# Mutations in a minibinder against endoribonuclease YbeY

The target is endoribonuclease YbeY from Nitrospirota, possibly one domain of it: MKVYIENRQRSIKLNQQKKINLIKKALKFLGLKEAEVSILFVNDSRMKKLNNTYRGMDMVTDVLSFPQLGTKELKYISKKVTSKPSNFQSLYLSLGDIVINLQSAKRQAVEHGLSLDEEINRLIIHGLLHLLGYDHEKNSYQKKKMELKEKELFDALTFLCRRKAGTCHFFRV

The starting design is an 82-residue minibinder: MLSRAERRFDRAIEALIEAVRAGDAERYRRYRRRIRRALLYDDIPDAERRLERLARRGGYEAAPPSGSTGRLPSLRFRRRAR

Structure prediction before any mutation:
């Protein structure tokens, strides 16, 4: 597993090693030991430019994903779940690039009641699933499928509501 | 006149084509990643046309676009017929 991080913004501090570790855990959870992925951290200005160039939208967004997997690699991933044991060699997978706007993440963390770290983790998981062929924009079935997988990964890798003595409760409400 | 970013982009494509010619998968992945980073961080005018032109000069055809909007160039190649 290889995780490449490029950080081209300076307004928001980031523990890059912590994010490498998160992504490696996510890839291991998904059974993708022979894979590489690139993460790019940008600001509003760079994201707006990328969104305009590649999506035709002259506005900021929080995450863009640029997949590298083709039909053959996607079939390989799917086939591992349903195949009988065989002499298949491990396929090395170049997943693609995830571009994350840290300025948007900071604003969204406040809105979502999350730490910045947790919001960045959420966006990384979202982008990773896009690289794997999940698509929340095609139809309601695909949207639901992706949302369920996002929650599964997020809960397994981070514990949002378990900040107090291992349980959430409402004594403070 | 080419910018510094454009010269780096062109050299990365030439190196990618050499890796394809040599069958060097590790080098291919390295330069493909470098080219994708350049596409995301640098302003490369007519990047797809430059890719196609430089590939042809090296004896290769770039694979046709995948047809999907919002994707980076595939960076796949086939040897040109003689």
């Amino acid at each position: 597993m290889k995780v490449y991080i490029e950080n081209r913004q300076r307004s928001i501090k980031l523990n890059q090693q912590k994010k490498i570790n998160l992504i490696k855990k996510a890839l291991k959870f998904l059974g993708l030991k022979e894979a590489e992925v690139s993460i790019l951290f940008v600001n509003d200005s760079r994201m707006k430019k990328l969104n305009n160039t590649y999506r035709g939208m002259d506005m900021v967004t929080d995450v863009l994903s640029f997949p590298q997997l083709g039909t053959k690699e996607l079939k390989y991933i799917s086939k591992k779940v349903t195949s009988k044991p065989s002499n298949f060699q491990s396929l090395y997978l170049s997943l693609g690039d995830i571009v994350i706007n840290l300025q948007s993440a900071k604003r969204q963390a406040v809105e979502h009641g999350l730490s910045l770290d947790e919001e960045i983790n959420r966006l990384i998981i979202h982008g990773l699933l896009h690289l794997l062929g999940y698509d929340h924009e095609k139809n309601s079935y695909q949207k639901k499928k992706m949302e369920l997988k996002e929650k599964e990964l997020f809960d397994a890798l981070t514990f949002l509501c378990r900040r107090k003595a291992g349980t959430c409760h409402f004594f403070r409400v | 006149m080419l910018s510094r970013a454009e010269r780096r982009f062109d050299r990365a494509i030439e190196a990618l084509i050499e890796a394809v010619r040599a069958g060097d998968a590790e080098r291919y992945r390295r330069y493909r990643r470098r080219i994708r980073r350049a596409l995301l961080y640098d302003d490369i005018p007519d990047a797809e046309r430059r890719l196609e032109r430089l590939a042809r000069r090296g004896g290769y055809e770039a694979a046709p676009p995948s047809g999907s909007t919002g994707r980076l160039p595939s960076l796949r190649f086939r040897r040109r017929a003689r």

The site combines target strand residues, including Glu6, Glu36, Leu40, Phe66, Asp97 and Val99, with helical Arg46, Lys49, Leu50 and Tyr54 and nearby loops. The binder meets it with helix 2 and loop residues.

All structures and outcomes are computed, not measured in an assay. Each mutant is made from, and compared with, the best design so far, called the template. Mutated positions are always the binder's.

## 1. Positions 33, 37, 41 and 72

The first mutant combines Arg33 to Gln, Arg37 to Leu, Tyr41 to Pro and Leu72 to Val, and predicted binding worsens sharply. No reliable pose emerges. The arginines formed salt bridges with target Glu36 and Glu6, which neutral replacements cannot keep, and proline may distort helix 2. The starting design remains the template.

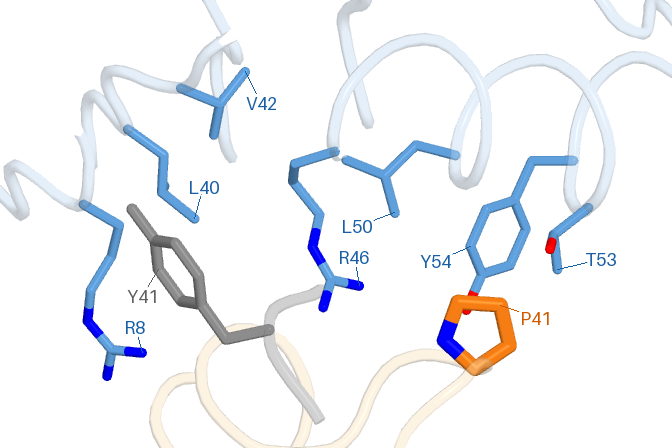
Tyr41 to Pro, overlaid on the earlier pose near target Arg8, Leu40 and Arg46, with the old side chain gray, the new orange and target residues blue. Here and below, any dashes link polar atoms that lie close in one sampled model; the text follows the consensus of the predictions, so the two can differ.

## 2. Positions 39 and 40

Introduced into the template, Leu39 to Asp and Leu40 to Arg produce a large predicted loss in binding. Placement becomes uncertain. Binder Leu39 only grazed the target, but its neighbour sat against target Leu40, Leu50, Phe66 and Val99, a nonpolar patch that probably resists a charge.

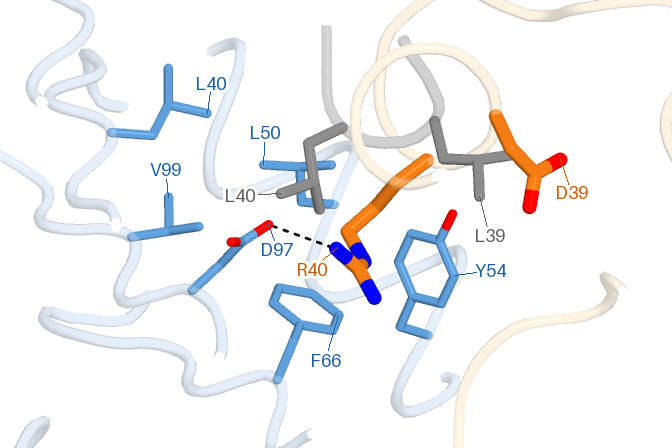
Leu40 to Arg and Leu39 to Asp, with target Leu50, Tyr54 and Phe66.

## 3. Positions 29, 32, 71 and 72

Predicted binding after Arg29 to Ala, Arg32 to Lys, Arg71 to Lys and Leu72 to Trp deteriorates greatly. The original residues contacted target Tyr92, Ser94, Pro67 and the Tyr54/Phe66 pair, respectively. Bulky tryptophan may crowd that pair, but without a dependable pose the cause stays open.

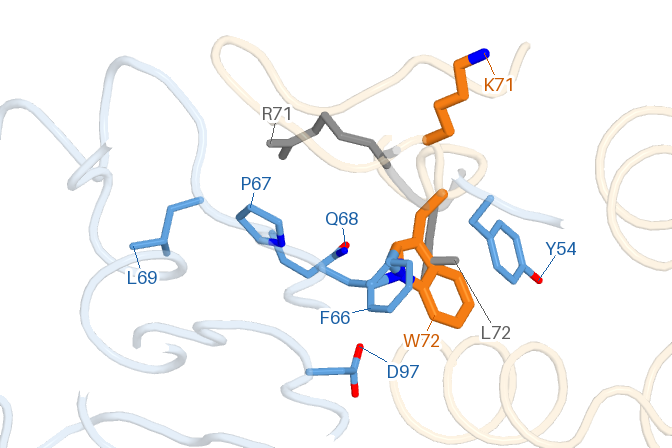
Leu72 to Trp and Arg71 to Lys, with target Tyr54, Phe66 and Pro67.

## 4. Positions 36 and 40

In the mutant with Arg36 to Leu and Leu40 to Tyr, predicted recognition is poorer. In helix 2, leucine forfeits arginine's salt bridge to target Asp97 and hydrogen bonds to target Gln68 and the Phe66 backbone. Tyrosine keeps much of the nonpolar patch but loses target Val99. The pose shifts, perhaps to accommodate the ring.

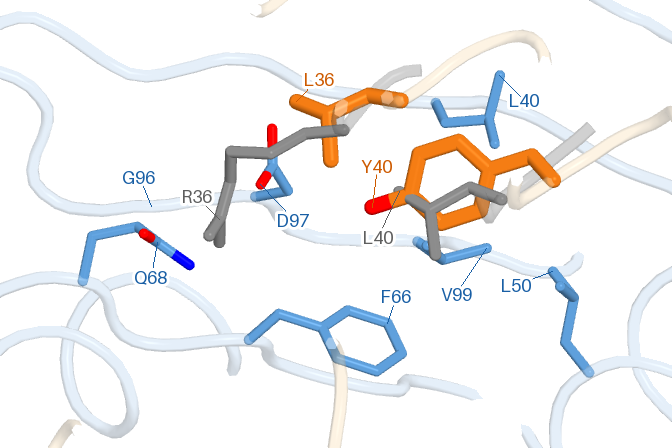
Leu40 to Tyr and Arg36 to Leu, with target Leu50, Phe66 and Asp97.

## 5. Positions 29, 36 and 41

Against the template, Arg29 to Lys, Arg36 to Lys and Tyr41 to Phe give far worse predicted binding. Although these mutations are conservative, no credible complex results. Lysine offers fewer hydrogen bonds than arginine, and phenylalanine lacks the hydroxyl that presumably bonded to the target's Glu6 backbone.

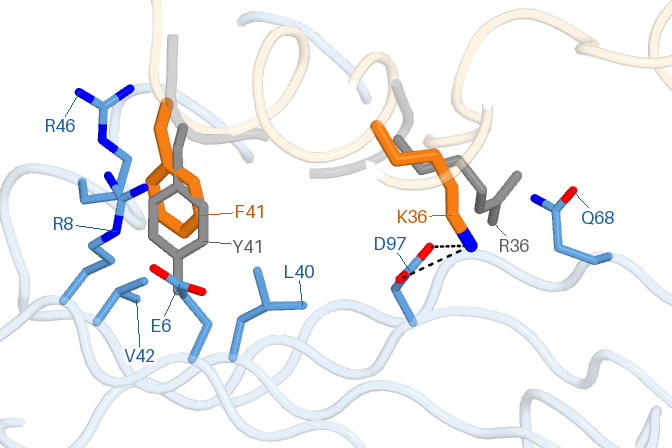
Tyr41 to Phe and Arg36 to Lys, with target Glu6, Arg8 and Asp97.

## 6. Positions 32, 36, 40 and 41

Here the mutations are Arg32 to Glu, Arg36 to Leu, Leu40 to Asp and Tyr41 to His, and predicted binding drops steeply. The pose is unresolved. Aspartate would bring negative charge to the nonpolar patch beside target Asp97, whose arginine partner is also removed.

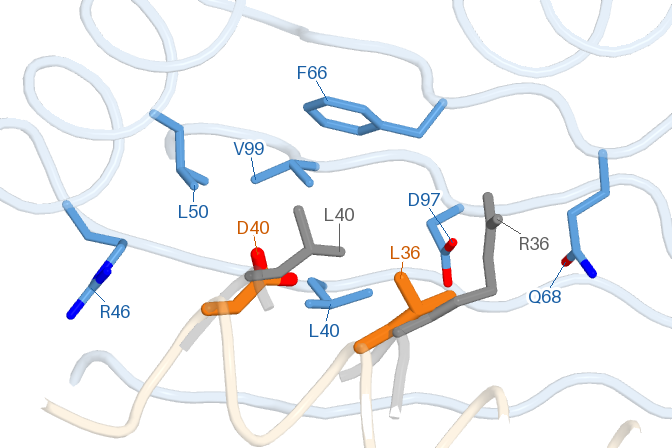
Leu40 to Asp and Arg36 to Leu, overlaid on the earlier pose near target Phe66, Asp97 and Val99.

## 7. Positions 36 and 43

Introducing Arg36 to Leu and Asp43 to Glu produces a large loss in predicted binding. No trustworthy pose remains. Glutamate preserves the charge that paired loop position 43 with target Lys49, so losing arginine's bonds around target Asp97 is the likelier cause.

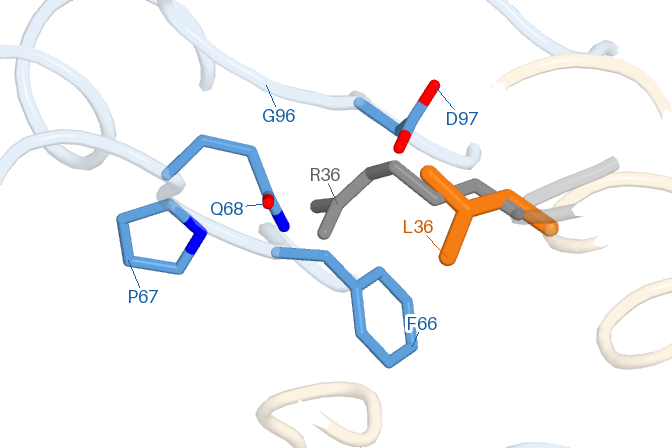
Arg36 to Leu, with target Phe66, Gln68 and Asp97.

## 8. Positions 37, 41, 68 and 70

Predicted binding after Arg37 to Leu, Tyr41 to Gln, Ser68 to Arg and Gly70 to Asn improves. Leu37 rests against target Glu6, replacing a salt bridge. Gln41 gives up tyrosine's bonds to target Glu6 and Arg46 for side-chain and backbone hydrogen bonds with target Arg8.

In the binder's loop, Arg68 newly reaches target Pro67, while Asn70 trades a backbone bond to target Tyr54 for packing against target Arg55 and Phe66. No single mutation can be credited, and all four enter the template.

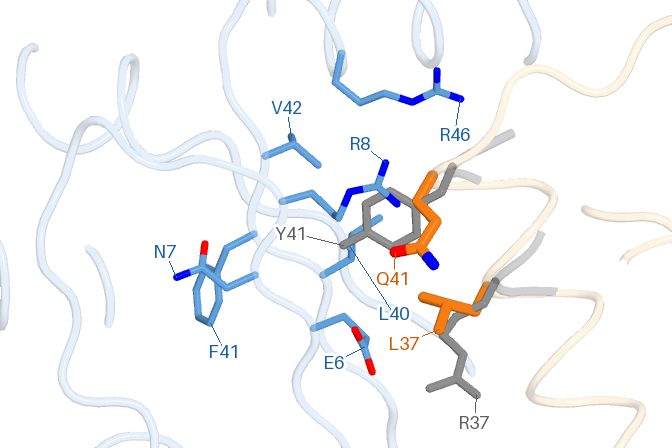
Tyr41 to Gln and Arg37 to Leu, with target Glu6, Arg8 and Leu40.

## 9. Positions 29, 36, 71 and 72

With Arg29 to Leu, Arg36 to Leu, Arg71 to Lys and Leu72 to Gln, predicted recognition is much poorer. The binder cannot be placed reliably. Positions 29 and 71 made only marginal contact, which points to the lost partner for target Asp97 or the polar glutamine facing target Tyr54 and Phe66.

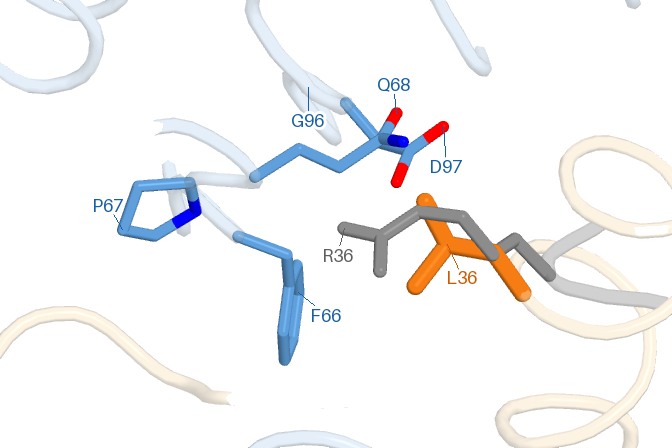
Arg36 to Leu, overlaid on the earlier pose near target Phe66, Gln68 and Asp97.

## 10. Positions 18 and 42

Relative to the template, Glu18 to Ala and Asp42 to His give better predicted binding. Position 18, in helix 1, makes no lasting contact. Loop position 42 exchanges a salt bridge with target Arg8 for a backbone hydrogen bond to target Arg46. That exchange does not clearly explain the gain. Both mutations are carried forward.

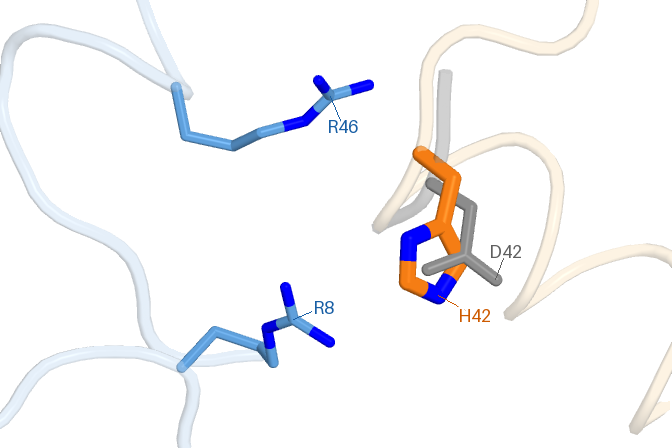
Asp42 to His, with target Arg8 and Arg46.

## 11. Positions 14 and 21

The next mutations are Glu14 to Arg and Arg21 to Ala, and predicted binding holds. Both lie in helix 1 without stable target contact, which probably explains the tolerance. Neither is kept.

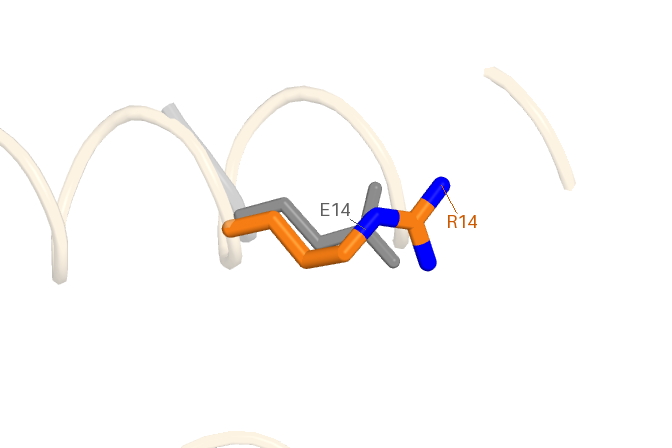
Glu14 to Arg, with no target residue close enough to draw.

## 12. Positions 8, 32 and 47

Introduced together, Arg8 to Glu, Arg32 to Ser and Ala47 to Pro produce a predicted gain in binding. Binder positions 8 and 47, in helices 1 and 3, lie off the interface. Ser32 drops the hydrogen bond to target Ser94, and binder Arg36 loses its hydrogen bonds to target Phe66 and Gln68 while keeping its salt bridge. These contacts do not explain the improvement. This mutant becomes the template.

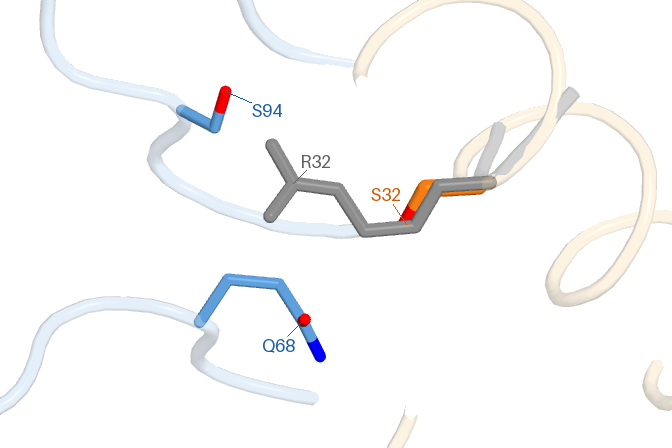
Arg32 to Ser, with target Gln68 and Ser94.

## 13. Positions 58, 69 and 81

Predicted binding after Gly58 to Ala, Thr69 to Lys and Ala81 to Pro remains comparable. Only loop position 69 approaches the target, brushing its Tyr54 before and its Tyr54 and Arg55 after. Binder Asn70 picks up packing against target Arg55, without evident benefit. The template stands.

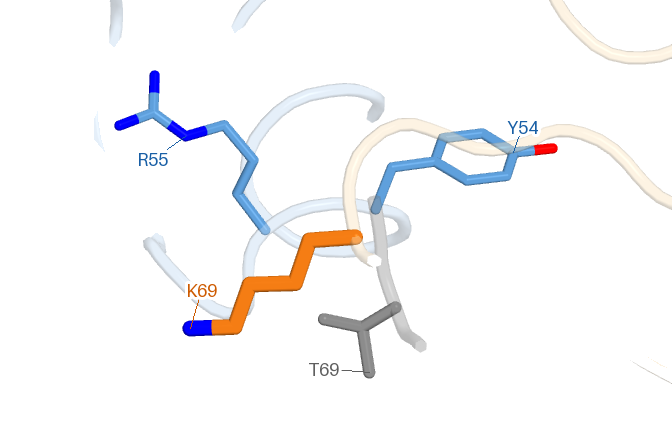
Thr69 to Lys, with the old binder overlaid on the new pose near target Tyr54 and Arg55.

## 14. Positions 39, 49 and 69

In the mutant with Leu39 to Ile, Arg49 to Glu and Thr69 to Lys, predicted recognition is intact. Ile39 replaces glancing contacts at the interface edge with a backbone hydrogen bond to target Arg46. The other new residues make no lasting contact, and none is retained.

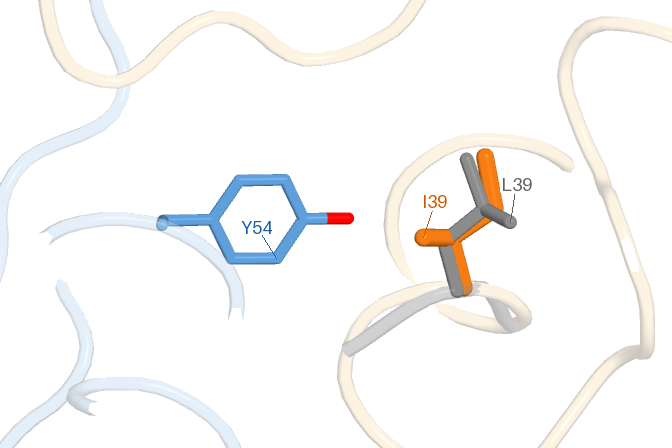
Leu39 to Ile, with target Tyr54.

## 15. Positions 33, 36, 39 and 71

Against the template, Arg33 to Leu, Arg36 to Gln, Leu39 to Glu and Arg71 to Lys give far worse predicted binding. No convincing pose is found. Removing the salt bridges to target Glu36 and Asp97 while adding an acid plausibly spoils the charge match.

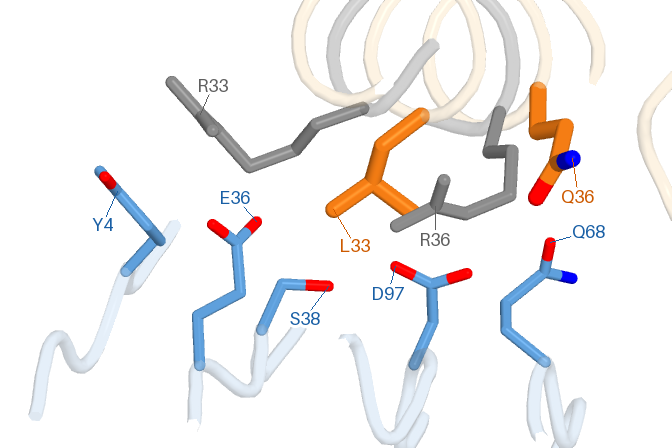
Arg33 to Leu and Arg36 to Gln, overlaid on the earlier pose near target Tyr4, Glu36 and Asp97.

## 16. Positions 33, 41 and 42

This mutant carries Arg33 to Gln, Gln41 to Trp and His42 to Leu, and predicted binding worsens. Gln33 still lies against target Tyr4 but loses the salt bridge to target Glu36. Trp41 touches target Arg8 without glutamine's hydrogen bond, and position 42 stays peripheral. Either lost polar interaction could contribute.

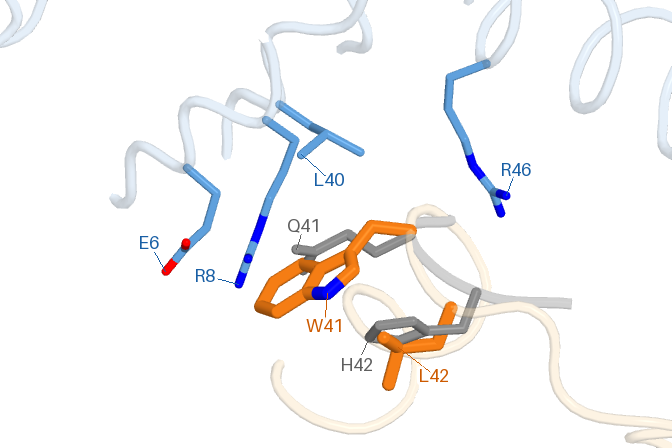
Gln41 to Trp and His42 to Leu, with target Glu6, Arg8 and Arg46.

## 17. Positions 41, 60, 61 and 71

Introducing Gln41 to Tyr, Tyr60 to Leu, Glu61 to Ala and Arg71 to Lys produces a predicted loss in binding. The restored tyrosine gains a backbone bond to target Arg46 but loses the hydrogen bond to target Arg8. Since the other positions make little or no contact, that loss is a plausible cause.

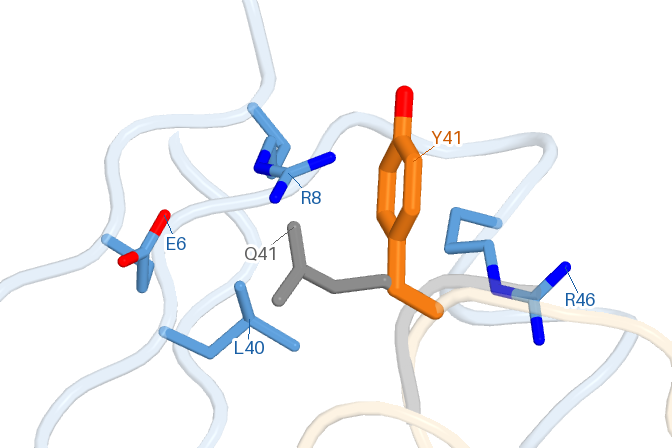
Gln41 to Tyr, with target Arg8, Leu40 and Arg46.

## 18. Positions 30 and 77

Predicted binding after Arg30 to Tyr and Phe77 to Leu is about the same. Neither position, in helix 2 and strand 2 respectively, engages the target steadily before or after. The template is unchanged.

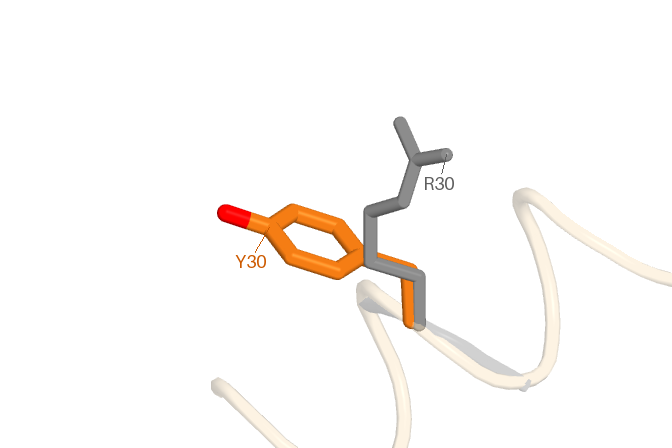
Arg30 to Tyr, with no target residue within drawing range.

## Final design

The best design is mutant 12, which includes the mutations from mutants 8 and 10: MLSRAEREFDRAIEALIAAVRAGDAERYRRYSRRIRLALLQHDIPDPERRLERLARRGGYEAAPPSGRTNRLPSLRFRRRAR

Its modelled interface is confident, and its predicted binding is far better than the starting design's.

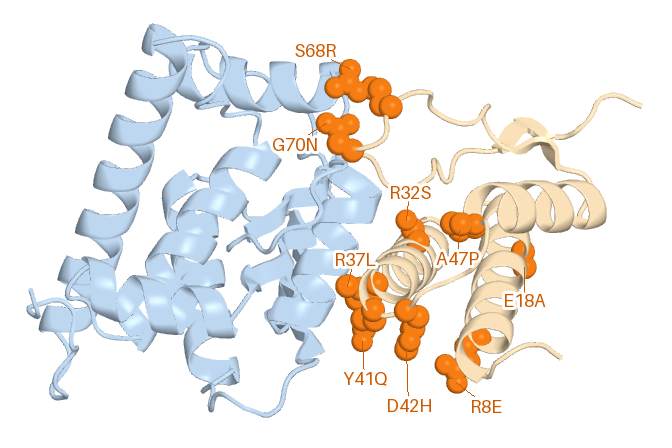
The final complex, with the target pale blue, the binder pale orange and side chains that differ from the start as orange spheres.

## What the predictions favor

The predictions favor a nonpolar core flanked by matched charges, although no mutation was tested alone. Binder Leu40 fits against target Leu50, Phe66 and Val99, and binder Leu72 covers target Tyr54 and Phe66. Arginines at binder positions 29 and 33 pair with target Glu36, and binder Arg36 pairs with target Asp97. Binder Asp43 complements target Arg46 and Lys49, while glutamine at position 41 supplies a hydrogen bond to target Arg8.

The computed outcomes argue against replacing binder Arg36 or Arg33, putting a charge or large ring at position 40, altering Leu72, or exchanging Gln41 for an aromatic residue. The original salt bridges at binder positions 37 and 42 and the hydrogen bond at position 32 appear dispensable.